Designing a minibinder for a DUF1064 domain-containing protein

The target is a DUF1064 domain-containing protein from Limosilactobacillus.

Target sequence: MKHFGQKVGLDGITFDSKKEAQFYLQFVKPSGKRFTCHENFEVLGKFEVGGYTQRGMFYRTDFVIYGPEGREHVYDVKTSLSSRGIDKGALLRFKLFARRYGLPIEVVVPTKNSFRMKLFGFTT

Starting binder sequence: MEPVRIEDITRAQAREIARALQNADDAQPLTFGDFMAQVLGLEPGKPLTQAAIDAFMSLVYRRLAE

Folding the sequences together gives this model.
Amino acid sequence: MKHFGQKVGLDGITFDSKKEAQFYLQFVKPSGKRFTCHENFEVLGKFEVGGYTQRGMFYRTDFVIYGPEGREHVYDVKTSLSSRGIDKGALLRFKLFARRYGLPIEVVVPTKNSFRMKLFGFTT
Amino acid sequence: MEPVRIEDITRAQAREIARALQNADDAQPLTFGDFMAQVLGLEPGKPLTQAAIDAFMSLVYRRLAE
């Protein structure tokens, strides 16, 4: 089975889904801000158990928007806002990301003219 | 929450905004654009610029950090 059915190539970027490409075209690209796509972040460093080195944990963002003081927004594009529909490993990584980088994850579901959004990684 | 100009969002209001977005799910009918319009007292259904979207959430985060 081929990833070709999911691939959307635009502006030298290969997106993982049509929804991801949609959010890019509607919101990320028109912002005019510096951004990354598919950037990996270490959210838990490597550690030792009984003298054996264990891998750390990473979270790959869909988009990060950068401003003059650094990261302003981190987007994760989904088809649903339901936490029951989001993989539990992803939910854990969102919290670990927010802990380490001080910024919540903005989970977004693109619509025709806007998007729906849910904040993950902290509660107020 | 009463409508408020973006520059006038207080920390307490930013907490209310963040809490609403933390509790959003598929049962919530509003797009982010309509939610933002409600907070700011803007006409619903208007297209949002990316500058407005970025500024709104950046201000919310800034107020929360104060």

Nothing here is measured: every structure and outcome is a computed prediction.

Step 1. N23Y with F32W is predicted to be a regression from the baseline, the best design so far, which is here the starting binder. Position 23 only grazes target K118 with either side chain. In helix 2, W32 packs against target F115 and M117 as F32 does, but the backbone-to-backbone hydrogen bond with F115 is gone, and binder T31 and G33 lose target S114. The larger ring may disturb this backbone fit, though the two replacements are not separated.

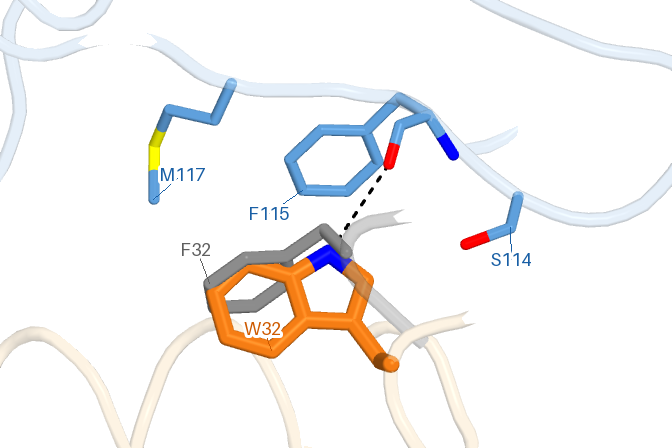
F32W beside target S114, F115 and M117, with the old side chain gray, the new one orange and target residues blue. The close-ups each come from a single predicted structure, whose polar contacts are dashed; a bond that most other predictions lack is treated as absent in the text.

Step 2. All told, the F32M variant is predicted to bind about as well as the baseline. Methionine keeps both the packing on target F115 and M117 and the backbone bond with F115, so a flexible hydrophobic chain appears to serve as well as a ring. F32 stays.

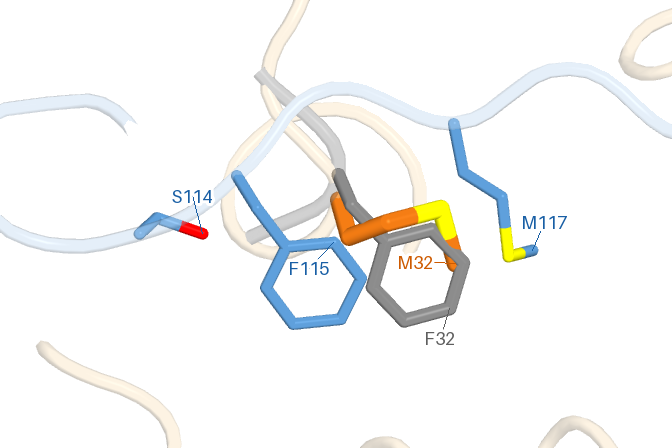
F32M with target S114, F115 and M117.

Step 3. After A24G, the modelled binder holds the target more loosely. In its loop, A24 packs against target K118 and hydrogen-bonds to it through the backbone, whereas glycine hardly reaches it. Binder Q22 also loses its bond to K118, and D26 its bond to target L81. Removing the methyl group may leave the loop too flexible.

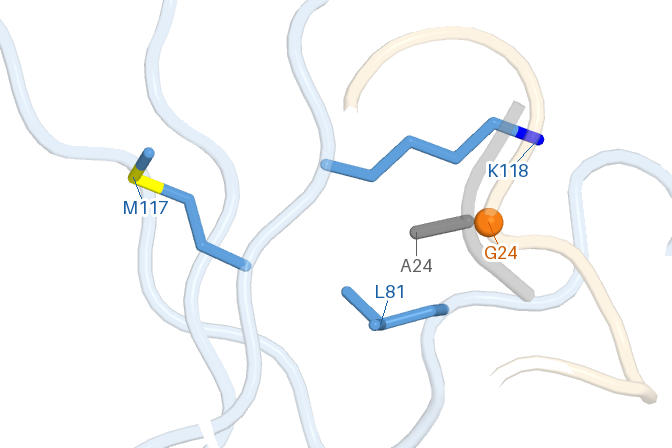
A24G with target L81, M117 and K118.

Step 4. With A24L, predicted affinity is diminished. Leucine keeps the backbone bond to target K118 but not the packing, and binder Q22 loses bonds to K118 and T124. Since smaller and larger residues both fare worse, alanine seems to fit this space closely and is retained.

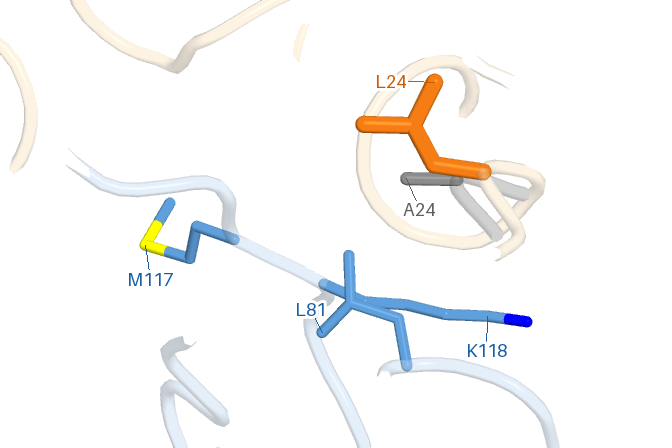
A24L with target L81, M117 and K118.

Step 5. In this binder, N23T does not appreciably alter predicted binding. N23 only brushes target K118 and threonine makes no lasting contact, so this side chain probably contributes little, although neighboring Q22 loses its backbone bond to K118. The baseline is unchanged.

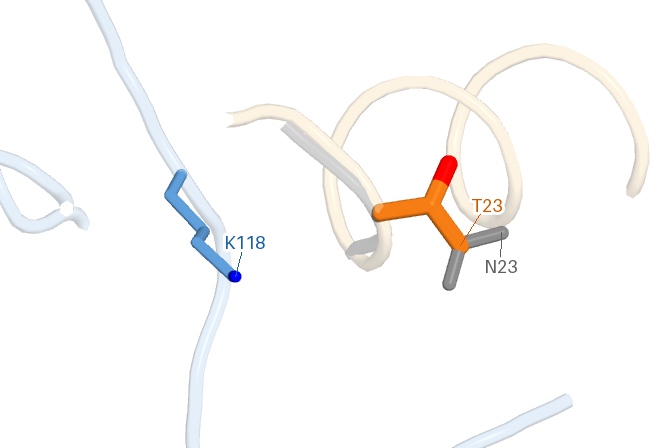
N23T with target K118.

Step 6. D26W with S58I is predicted to be a large regression. The variant cannot be placed reliably on the target, so only the old contacts offer clues. Loop residue D26 forms a salt bridge with target R116 and hydrogen bonds with S80 and the L81 backbone, while S58 in helix 3 bonds to target H73. Hydrophobic replacements cannot reproduce this polar chemistry, but either could be responsible.

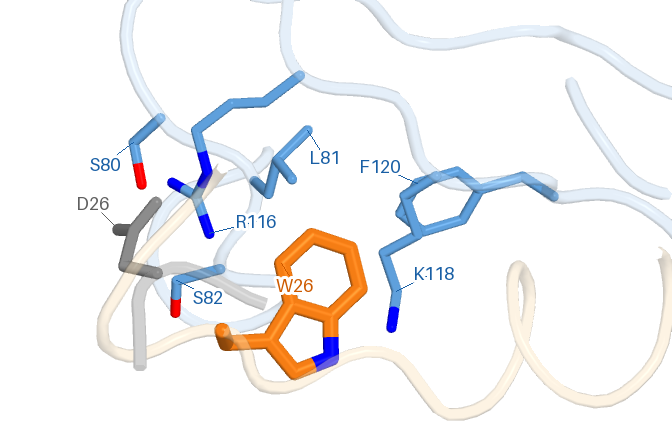
D26W, laid onto the earlier design's pose, with target S80, L81, S82, R116, K118 and F120.

Step 7. The D25R variant is predicted to bind far more weakly. Its position on the target is uncertain, and D25 only skims target L81 and R116, so lost contacts do not explain the drop. One possibility is that reversing the charge repels target R116 and K118.

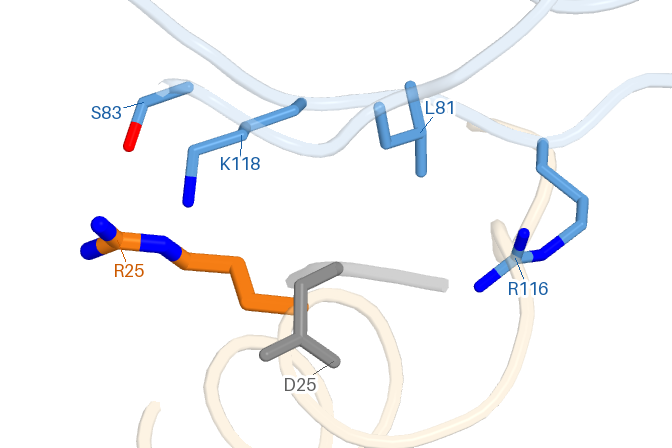
D25R, laid onto the earlier design's pose, with target L81, S83, R116 and K118.

Step 8. After I53Y, the binder is predicted to grip the target more tightly. I53 in helix 3 packs only on target F115. Tyrosine spreads across the strand residues H73, Y75, E106, F115 and M117 and hydrogen-bonds to E106, suggesting that this surface suits a broad ring with a polar tip. Binder P47 and L48 gain target N113 and F27 respectively, while D54 and M57 let go of H73. This variant becomes the baseline.

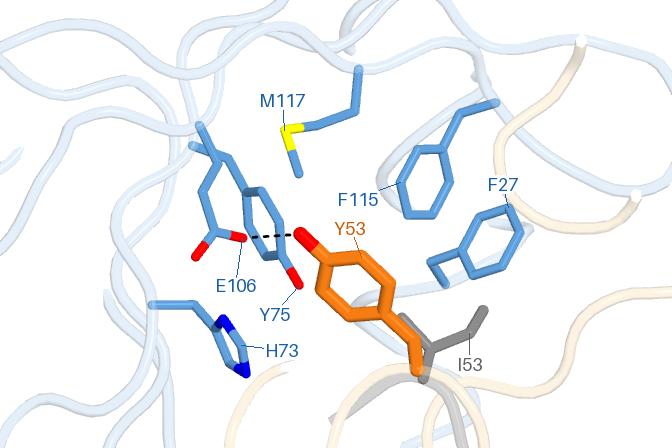
I53Y with target F27, H73, Y75, E106, F115 and M117.

Step 9. With F32M and S58T together, predicted affinity improves. M32 repeats the contacts of F32, and in this background neither S58 nor T58 touches the target steadily. Elsewhere, binder R15 and M57 gain packing on target T124 and L119 respectively. The replaced residues' contacts do not explain the gain. F32M was neutral before Y53 arrived and S58T is untested alone, so neither earns sole credit. Both are carried forward.

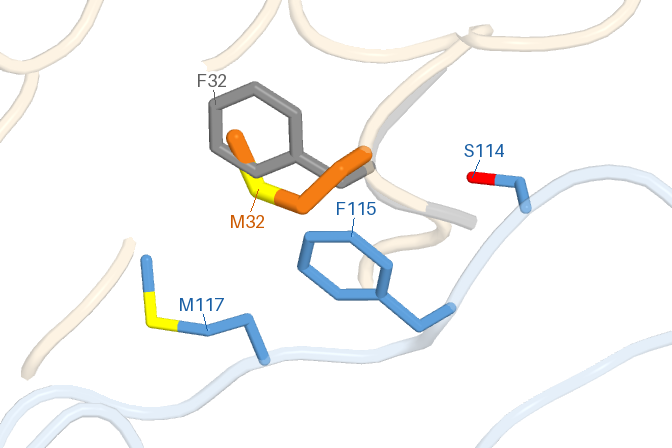
F32M with target S114, F115 and M117.

Step 10. Combining M32F and Y53V sharply reduces predicted binding. Position 32 keeps its contacts, but valine reaches only target F115, giving up the broad packing and the E106 bond. Binder P47 and L48 also lose target N113. Given steps 2 and 8, losing the tyrosine is the likelier cause, though it is not isolated here. The baseline stands.

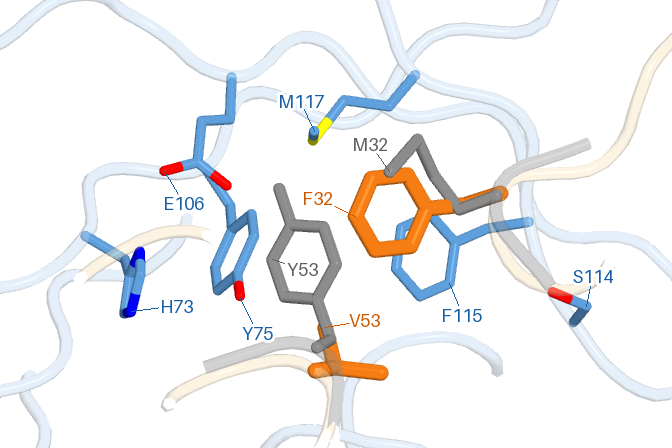
M32F and Y53V with target H73, Y75, E106, S114, F115 and M117.

Step 11. Q22V brings no real predicted change from the baseline. Q22 in helix 1 hydrogen-bonds to target K118, F122 and T124 and rests on T123, while valine simply packs on F122. Hydrophobic contact may compensate for polar bonds that water can also supply. Q22 stays.

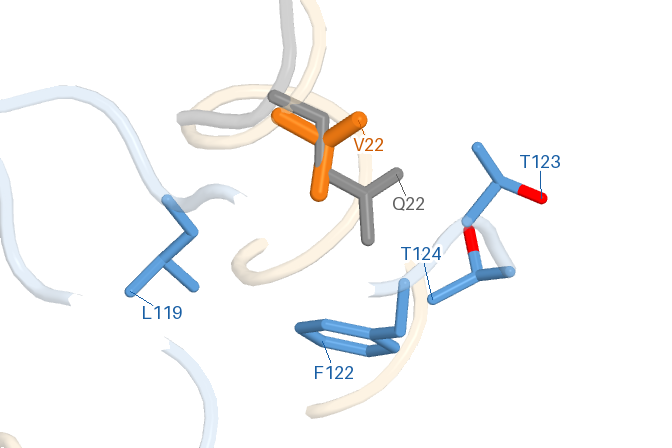
Q22V with target L119, F122, T123 and T124.

Step 12. Overall, the Y61N variant is expected to bind much more weakly. Y61 in helix 3 packs on target P104 and hydrogen-bonds to E106. Asparagine keeps both and adds L103 and the E72 backbone, so the local contacts do not account for the loss. Its smaller surface may matter, and binder R15 and D26 lose some distant contacts.

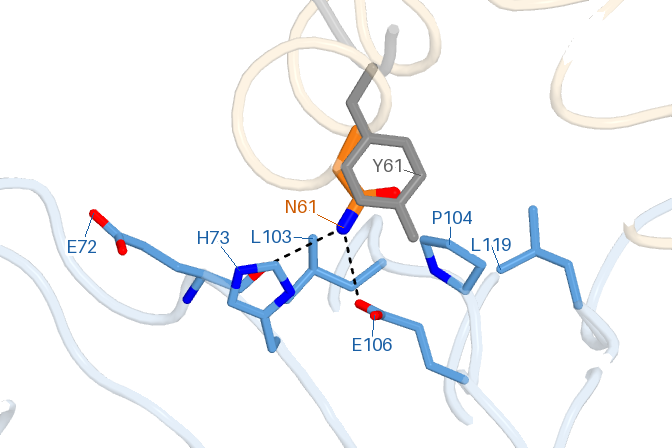
Y61N with target E72, H73, L103, P104, E106 and L119.

Step 13. After Y61R, the modelled hold on the target is looser than the baseline's. Arginine bonds to the target's E72 backbone but loses P104 and, despite its positive charge, E106. Both replacements at 61 remove an aromatic ring, which suggests that hydrogen bonding alone is not enough here. Y61 is kept.

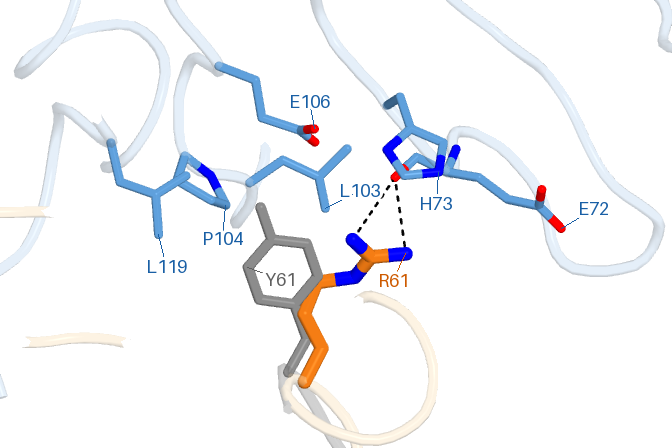
Y61R with target E72, H73, L103, P104, E106 and L119.

Step 14. For Q50Y, predicted affinity improves over the baseline. Q50 in helix 3 packs only on target S31. Tyrosine extends to K33, I65 and H73 and hydrogen-bonds to E72, again pairing ring packing with a bond to glutamate. This apparently outweighs the lost salt bridge between binder D54 and target K33. The variant becomes the baseline.

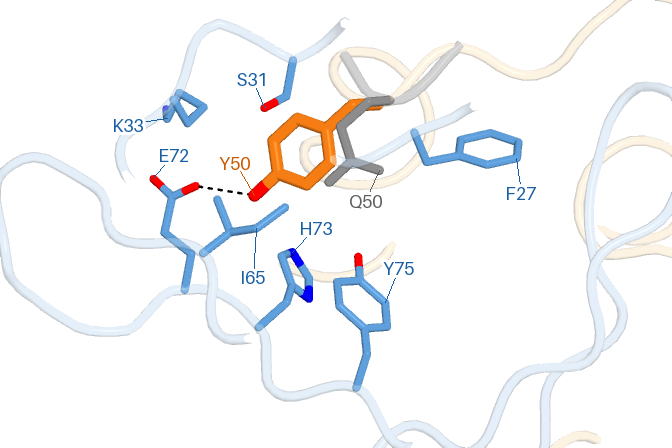
Q50Y with target F27, S31, K33, I65, E72, H73 and Y75.

Step 15. L48I leaves predicted binding essentially unaltered. Both isomers pack from their loop onto target F27, S114 and F115 and keep a backbone bond with N113, so the branching pattern seems unimportant. L48 stays.

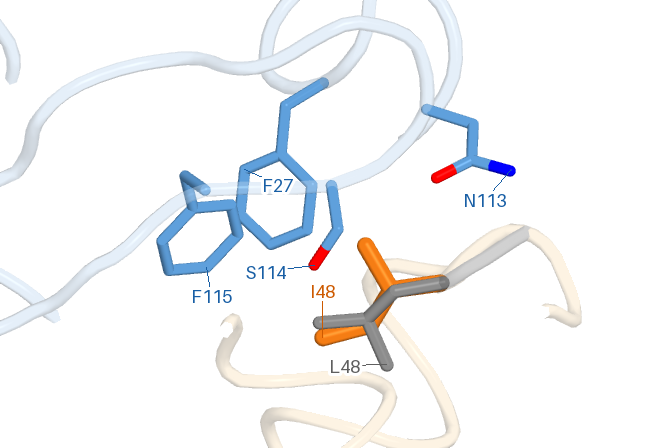
L48I with target F27, N113, S114 and F115.

Step 16. L30Q is predicted to perform much like the baseline. Either side chain at this loop position only grazes target R116, which probably explains the tolerance. L30 stays.

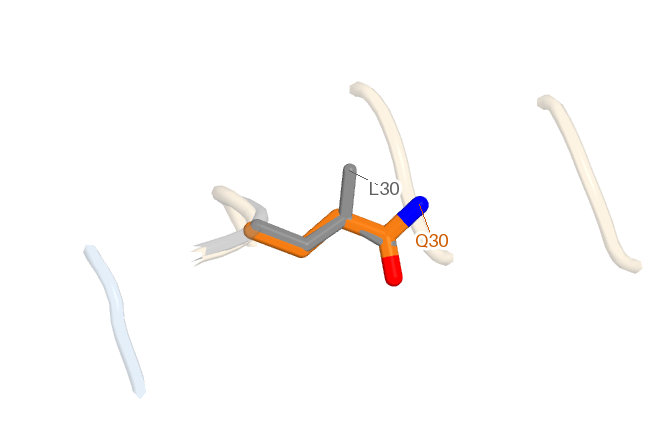
L30Q, with no target residue near enough to be drawn.

The best design is the one from step 14, carrying F32M, Q50Y, I53Y and S58T. It is predicted to bind far better than the starting binder, with a confidently modelled interface.

Final sequence: MEPVRIEDITRAQAREIARALQNADDAQPLTMGDFMAQVLGLEPGKPLTYAAYDAFMTLVYRRLAE

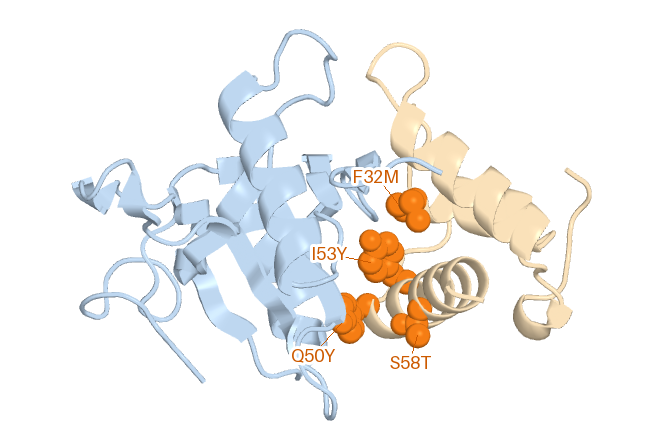
The final complex, with the target pale blue, the binder pale orange and side chains that differ from the start as orange spheres.

The predictions favor tyrosines at binder positions 50, 53 and 61, where the rings pack on the target and the hydroxyls can bond to its E72 or E106. They favor a moderately sized hydrophobic residue at 32 against target F115 and M117, here methionine, adopted together with T58. Leucine or isoleucine at 48 covers target F27, while binder L21 and M57 pack on M117 and L119. Backbone bonds from binder 21, 32 and 48 to target L119, F115 and N113 accompany this packing.

In the loop facing target R116 and K118, the predictions favor alanine at 24 and keeping the aspartates at 25 and 26, though D26 is replaced only as part of a pair. Binder positions 22, 23 and 30 tolerate the replacements tried. The changes to avoid are glycine or leucine at 24, arginine at 25, asparagine or arginine at 61 and, on the less certain evidence of paired replacements, tryptophan at 26 or 32 and valine at 53.